The target was a PLAT domain-containing protein from Nonomuraea, possibly just one domain of it. Its binding site spanned several strands and their neighbouring loops, mixing aromatic, aliphatic and charged side chains.

Target sequence: MAPINRRDPIESIDAHVHTGPDDATAGGGSDAEIYLGLAGREFWLDLPSEDDTEVGQEFHYIYGSGGNTRYPTYNDPRNPKLTFGDLLEHDVYVRMNPSDDWWHAEKVRVVVKGVLGSRATYEALDGGDSQWLGNGPGLIFHLKRTDHNDDGGSETTKV

Starting minibinder, 85 residues: MSKEELIRKLFEEELRKNGITNFDFNLIESKSSYDNEKYVYVSAEVKDNDNPDKDYVLIYQYYRDDSSDEIKGKIKFARKPKKEE

Backbone model:
Amino acid sequence: MAPINRRDPIESIDAHVHTGPDDATAGGGSDAEIYLGLAGREFWLDLPSEDDTEVGQEFHYIYGSGGNTRYPTYNDPRNPKLTFGDLLEHDVYVRMNPSDDWWHAEKVRVVVKGVLGSRATYEALDGGDSQWLGNGPGLIFHLKRTDHNDDGGSETTKV
Amino acid sequence: MSKEELIRKLFEEELRKNGITNFDFNLIESKSSYDNEKYVYVSAEVKDNDNPDKDYVLIYQYYRDDSSDEIKGKIKFARKPKKEE
Repeated sequence: MAPINRRDPIESIDAHVHTGPDDATAGGGSDAEIYLGLAGREFWLDLPSEDDTEVGQEFHYIYGSGGNTRYPTYNDPRNPKLTFGDLLEHDVYVRMNPSDDWWHAEKVRVVVKGVLGSRATYEALDGGDSQWLGNGPGLIFHLKRTDHNDDGGSETTKV
Repeated sequence: MSKEELIRKLFEEELRKNGITNFDFNLIESKSSYDNEKYVYVSAEVKDNDNPDKDYVLIYQYYRDDSSDEIKGKIKFARKPKKEE
């Protein structure tokens, strides 16, 4: 486990996002606006020339250094600068604008890297879980940090 | 005071703390997609009328069955990305 330096500027955010299959009532992909919330900012999940939520596809979003998204000037954790302190003070989540065009989310993994070597990994829907987003099923899900060094680093179900 | 009015007041106070004093928003209620529907999320996409290129989102979470007048969670406040080059 790499130590976190709260003053470490965020250099890049790498997000891997997978769209699950259609079901009997809804297509798995969506044209709705989808955001990654992190460090007190939101970042668009929007790649140029891609159908970002194409069913069965995994897309890789890079914000900041080596960035590959649309609107790279402001879709960037360096503008204005964010730090690992900001990261640790805010929830990490995925949010969809209200829409009846549901999205079937699977396997969300986010890695945050700092200029000075800090790193944090967040995940949701790992291990075969999936979630629909939309006006009916809900507009938000949270990621949990998964690169902790203790037994309670991931959320666990208690009985 | 209703839970909605309490949340609206808290969102307004959070905006003012951040120097945003001329704004418009509507509350949007949704369930939590991940927490087995035990939480209600109230969100607002906020237009800053003094700085029209700046948009924000505020999000508050509470237990579905919570009838108390007390705010027990944190308000999430985030700046939305700008659609420019």

Every structure and binding effect described here was predicted by computation, and none was measured. Each mutant was made from, and compared with, the best design so far, called the reference.

## Mutant 1

The mutations were p.Ser30Val, p.Lys54Phe and p.Arg79Trp. In the binder's first strand, Ser30 touched target Leu139, while third-strand Lys54 had no steady partner. Fourth-strand Arg79 formed backbone hydrogen bonds with target Gly40 and Glu42.

Modelled with the target, this variant seemed a far weaker binder and was dropped. No reliable bound structure emerged, so contacts could not explain the loss.

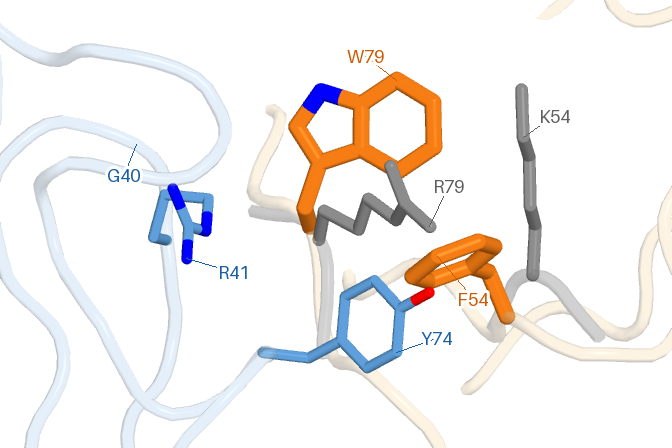
Binder mutations p.Arg79Trp and p.Lys54Phe are overlaid on the reference pose, with old side chains gray, new ones orange, and target Gly40, Arg41 and Tyr74 blue. Here and below, any dashes link polar atoms that lie close in one sampled model; the description keeps to bonds found in a majority of the models.

## Mutant 2

In the binder's tail, p.Lys83Tyr replaced a lysine that salt-bridged target Glu33 and touched Trp44, and p.Glu84Pro replaced a glutamate lying against target Tyr74.

The pair was predicted to roughly preserve affinity, and the reference stayed. Tyr83 nestled among target Trp44, Tyr71, Tyr74 and Asn75, and Pro84 met both tyrosines. Aromatic packing may have offset the lost salt bridge and some hydrogen bonding lost at binder Ser33.

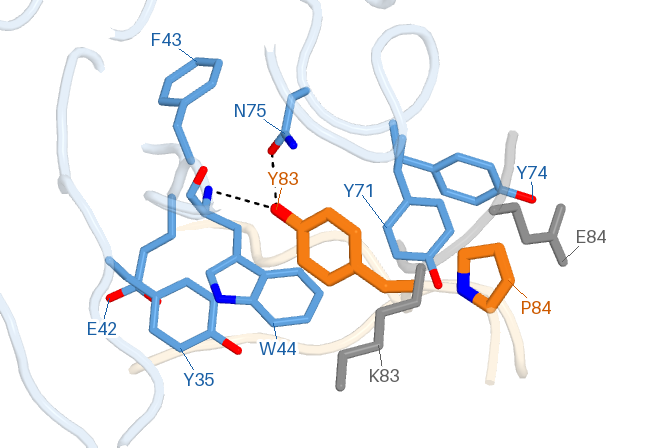
Mutations p.Lys83Tyr and p.Glu84Pro appear with target Trp44, Tyr71, Tyr74 and Asn75.

## Mutant 3

This mutant combined p.Ser33Met, p.Tyr34Arg and p.Lys76Ile. In a binder loop, Ser33 hydrogen-bonded to target Gln131, Pro137, Gly138 and Ile140, and Tyr34 touched target Leu125. Fourth-strand Lys76 salt-bridged target Asp91 and hydrogen-bonded to His142.

With these present, the binder's hold was expected to stay about the same, and none was kept. Met33 and Ile76 retained packing without their polar bonds, while Arg34 gained a possibly compensating salt bridge to target Asp129.

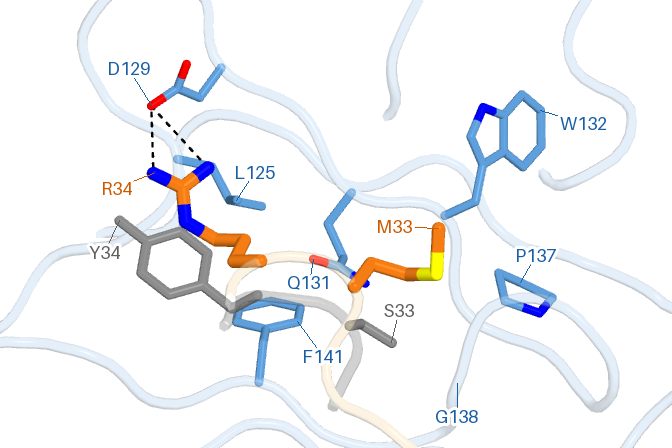
Mutations p.Ser33Met and p.Tyr34Arg appear with target Leu125, Asp129, Gln131 and Pro137.

## Mutant 4

Here p.Ile28Phe and p.Pro81Met accompanied p.Arg79Trp at the backbone-pairing position. First-strand Ile28 rested on target Pro98, and fourth-strand Pro81 on target Tyr35, Glu42, Phe43 and Trp44.

The binder bearing them was predicted to stick less well than the reference, which stood. Phe28 found no steady partner, Trp79 lost the bond to target Gly40, and Met81 touched target Tyr74 instead. Contacts also shifted along the tail, which proline's rigid ring may have been positioning.

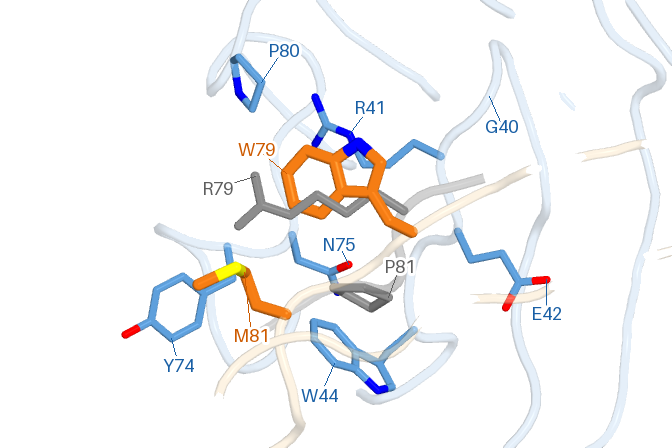
Mutations p.Arg79Trp and p.Pro81Met appear with target Arg41, Glu42, Trp44 and Tyr74.

## Mutant 5

Two charge reversals, p.Glu45Arg and p.Arg79Asp, came with p.Lys80Tyr. Second-strand Glu45 salt-bridged target Arg95. Beside the backbone-paired Arg79, binder Lys80 touched target Tyr35 and lay near that same Arg95.

The modelled variant appeared to bind far more weakly, with no dependable placement, and was discarded. Repulsion between binder Arg45 and target Arg95 was one plausible cause.

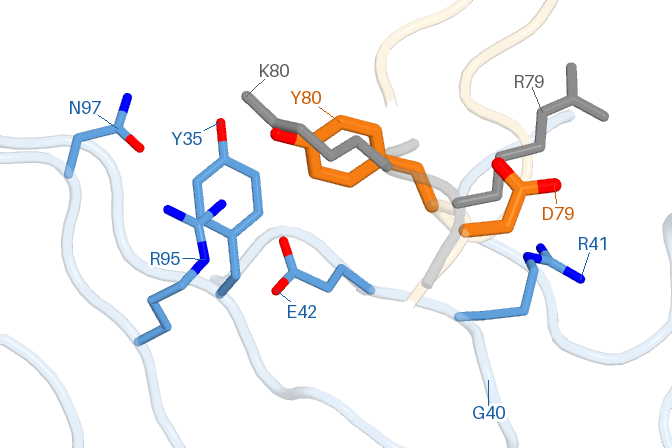
Mutations p.Lys80Tyr and p.Arg79Asp are overlaid on the reference pose with target Tyr35, Glu42 and Arg95.

## Mutant 6

The mutations were p.Lys31Ser, p.Lys80Pro and p.Lys83Glu. Loop residue Lys31 touched target Pro137, Lys80 touched target Tyr35, and Lys83 paired with target Glu33.

Compared with the reference, they were predicted to reduce affinity sharply and were not kept. No trustworthy complex emerged. Proline might have distorted the fourth strand, and Glu83 might have repelled target Glu33.

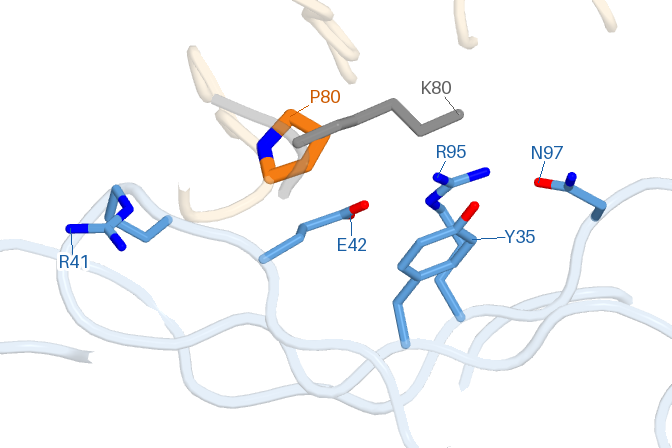
Mutation p.Lys80Pro is overlaid on the reference pose with target Tyr35, Glu42 and Arg95.

## Mutant 7

This mutant carried p.Phe77Tyr, p.Lys82Thr and p.Glu85Val. Fourth-strand Phe77 only grazed target Gly40 and His90. In the tail, Lys82 leaned on target Tyr74, and Glu85 had no lasting contact.

With these changes, the binder's hold was expected to loosen greatly, so the reference remained. The binding arrangement was uncertain, and the modest original contacts did not explain so large a loss.

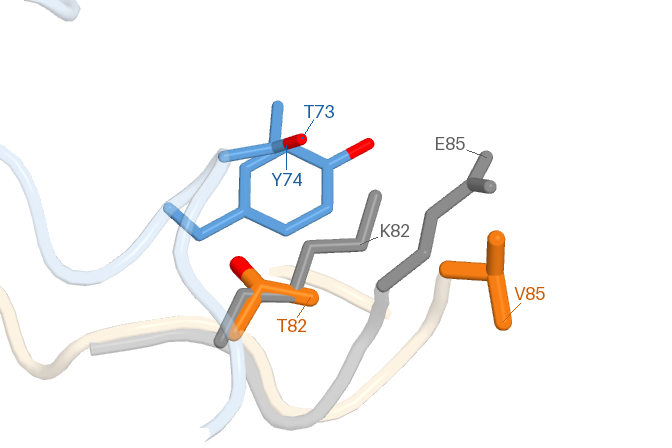
Mutations p.Lys82Thr and p.Glu85Val appear with target Thr73 and Tyr74.

## Mutant 8

Next came p.Ala78Pro, p.Pro81Leu and p.Lys82Arg. Fourth-strand Ala78 sat against target Gly40 and Arg41, Pro81 against the patch around target Trp44, and Lys82 against target Tyr74.

This binder was predicted to stick far worse than the reference and was set aside without a convincing docked structure. Proline lacks a backbone amide hydrogen and fits strands poorly, so Pro78 may have disrupted the adjacent pairing.

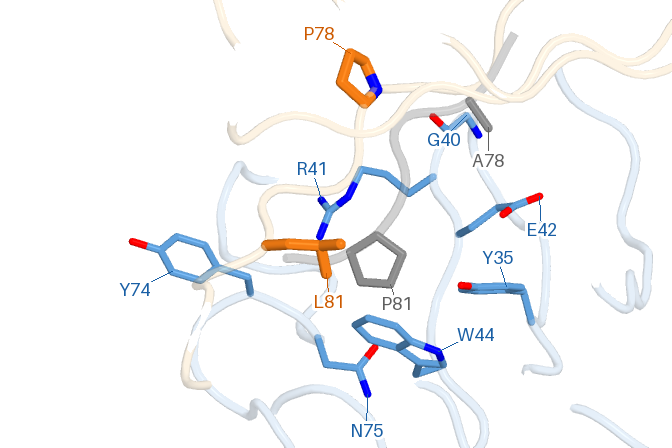
Mutations p.Pro81Leu and p.Ala78Pro are overlaid on the reference pose with target Gly40, Arg41 and Trp44.

## Mutant 9

Here p.Ser33Met and p.Lys80Phe joined p.Ile59Thr. Ser33 hydrogen-bonded to the target's Pro137 loop, Lys80 touched target Tyr35, and third-strand Ile59 lay against target Tyr93 and Ile140.

In the model, this variant seemed a much weaker binder and was dropped. Its position was unreliable, but the smaller, polar threonine may have weakened hydrophobic packing.

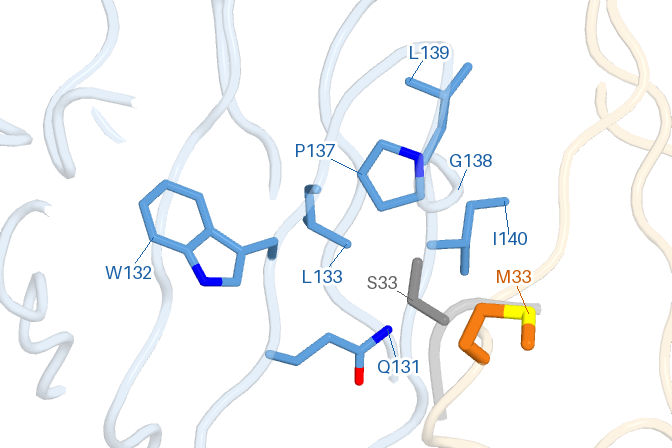
Mutation p.Ser33Met appears with target Gln131, Pro137, Gly138 and Ile140.

## Mutant 10

The mutations were p.Tyr34Arg, p.Tyr41Met and p.Lys83Leu. Tyr34 touched target Leu125, second-strand Tyr41 touched target Ile140 and hydrogen-bonded to His142, and Lys83 paired with target Glu33.

Together they were predicted to reduce affinity, leaving the reference unchanged. Arg34 merely brushed the target, Met41 met target Leu139 and Ile140, and Leu83 met target Trp44 and Tyr71. This packing apparently did not repay the polar bonds lost, including some at binder Ser33.

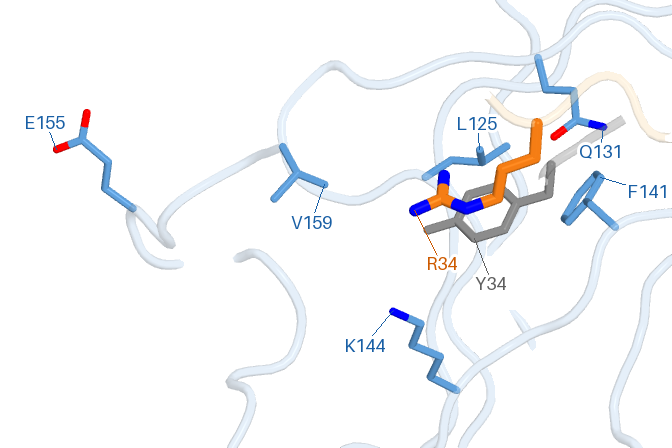
Mutation p.Tyr34Arg appears with target Leu125, Gln131 and Phe141.

## Mutant 11

This mutant combined p.Ser43Leu, p.Lys54Phe and p.Glu84Leu. Second-strand Ser43 and third-strand Lys54 had no steady partners, while Glu84 touched target Tyr74.

With these present, the binder's hold was expected to tighten, and the mutant became the reference. Leu43 lay against target Arg95, Phe54 against target Pro80, and Leu84 against target Tyr71. New nonpolar contact from previously idle positions probably helped, since even arginine offers a hydrocarbon stem to pack against, though no mutation could be credited alone.

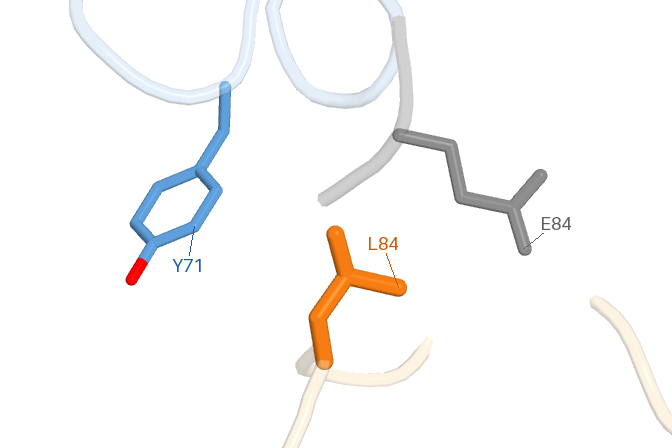
Mutation p.Glu84Leu appears with target Tyr71, the old binder overlaid on the new pose.

## Mutant 12

Here p.Lys76Ile and p.Lys80Arg came with the reversion p.Leu84Glu. Lys76 bonded to target Asp91 and His142, Lys80 lay near target Arg95, and Leu84 touched target Tyr71.

The binder bearing them was predicted to stick worse than the reference and was not kept. Ile76 lost the polar bonds, Arg80 still faced a like charge, and Glu84 hardly reached the target. Losing the Asp91 bridge may have mattered more than in mutant 3, where another bridge had appeared.

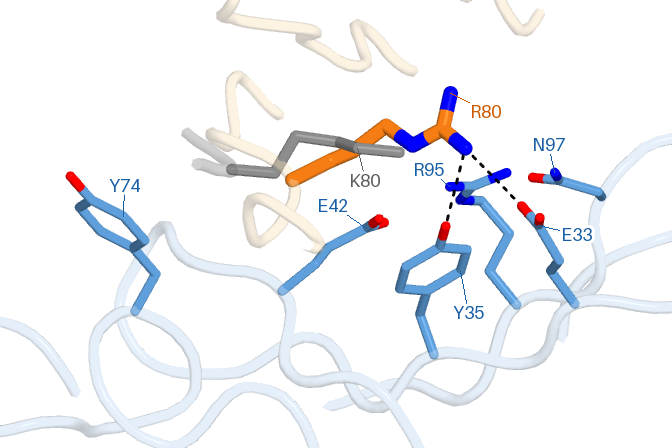
Mutation p.Lys80Arg appears with target Tyr35, Glu42 and Arg95.

## Mutant 13

Two binder loops changed, through p.Tyr34Arg and p.Asp53Ile. Tyr34 rested on target Leu125, and Asp53 had no stable contact.

Modelled in complex, the variant seemed a stronger binder and became the reference. Arg34 still touched target Leu125, while Ile53 reached target Tyr74. Placing a hydrophobic side chain against that ring was a likely contributor, although the mutations were not separated.

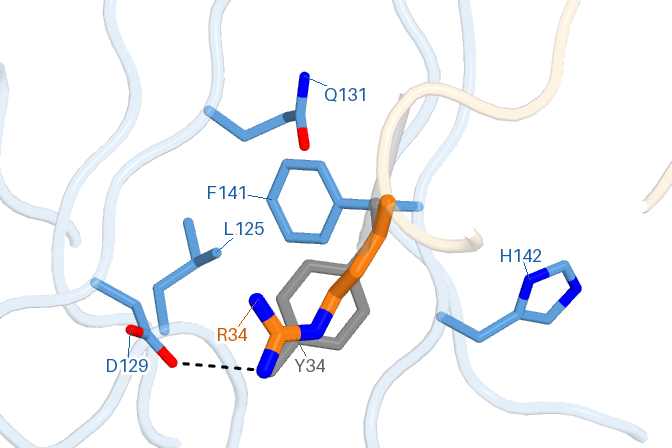
Mutation p.Tyr34Arg appears with target Leu125, Asp129 and Gln131.

## Mutant 14

The mutations were p.Ser30Phe, p.Ser68Ala and p.Leu84Glu. Ser30 hydrogen-bonded to the backbone of target Leu139, loop residue Ser68 had no steady partner, and Leu84 now touched target Tyr74.

The set was predicted to enhance affinity and was carried forward. Phe30 spread across target Gly138, Leu139 and Ile140, while Ala68 stayed uninvolved. Unlike in mutant 12, Glu84 hydrogen-bonded to target Thr73. Broader hydrophobic coverage, this polar bonding or both could have explained the gain.

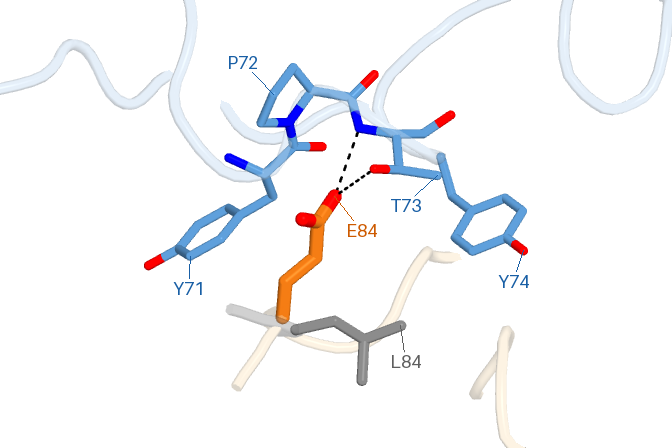
Mutation p.Leu84Glu appears with target Tyr71, Pro72, Thr73 and Tyr74.

## Mutant 15

This mutant carried p.Leu43Asp, p.Pro81Ser and p.Glu84Asp. Leu43 lay against target Arg95 and Pro98, Pro81 engaged target Trp44, Tyr74 and Asn75, and Glu84 bonded to target Thr73.

With these changes, the hold was expected to loosen greatly, and the reference stood. No credible complex emerged. Lost hydrophobic packing, a floppier tail and aspartate's shorter reach were all possible causes.

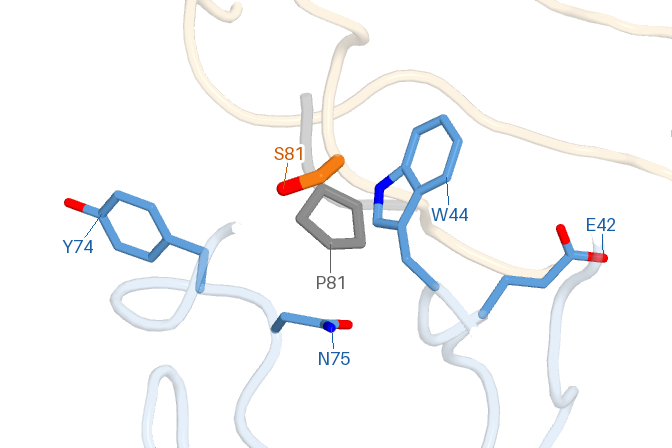
Mutation p.Pro81Ser is overlaid on the reference pose with target Trp44, Tyr74 and Asn75.

## Mutant 16

The mutations were p.Ser33Val, p.Leu43Glu and p.Ala78Thr. Ser33 shared a backbone hydrogen bond with target Pro137, Leu43 touched target Arg95 and Pro98, and Ala78 touched target Arg41.

This binder was predicted to stick far worse than the reference, could not be placed reliably, and was dropped. Position 43 may have needed nonpolar packing more than an acid near target Arg95, though the branched valine and threonine could also have crowded the interface.

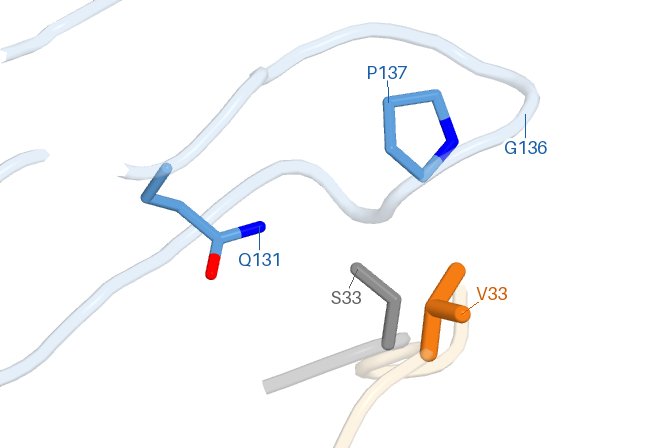
Mutation p.Ser33Val is overlaid on the reference pose with target Gln131, Gly136 and Pro137.

## What the predictions favored

Mutant 14 was the best design, with a confidently modelled interface and predicted binding far better than the start. It carried p.Ser30Phe, p.Tyr34Arg, p.Ser43Leu, p.Asp53Ile, p.Lys54Phe and p.Ser68Ala.

Final sequence: MSKEELIRKLFEEELRKNGITNFDFNLIEFKSSRDNEKYVYVLAEVKDNDNPIFDYVLIYQYYRDDSADEIKGKIKFARKPKKEE

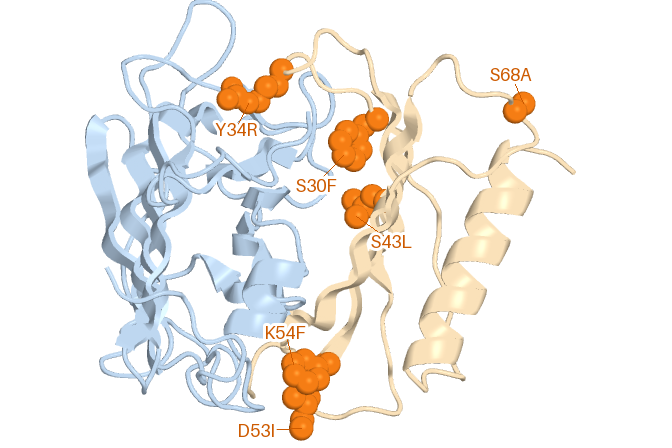
The whole final complex shows the target in pale blue and the binder in pale orange, with side chains changed from the start as orange spheres.

The predictions favored a binder strand paired through the backbone of position 79 with target Gly40 and Glu42, flanked by small Ala78 and rigid Pro81. They also favored hydrophobic side chains at binder position 30 for target Leu139 and Ile140, at 43 for Arg95 and Pro98, at 53 for Tyr74, and at 54 for Arg41 and Pro80.

Complementary charges completed the modelled interface: binder Arg34 met target Asp129, Glu45 met target Arg95, Lys74 and Lys76 met target Asp91, and Lys83 met target Glu33. Binder position 84 was more forgiving, accommodating glutamate, leucine or proline depending on context.

The predictions argued against acids at binder position 43, charge reversal at 45 or 83, and changes from Phe77 through Pro81, where every mutant tried fared worse. Because mutations always came in groups, each of these preferences remained an inference.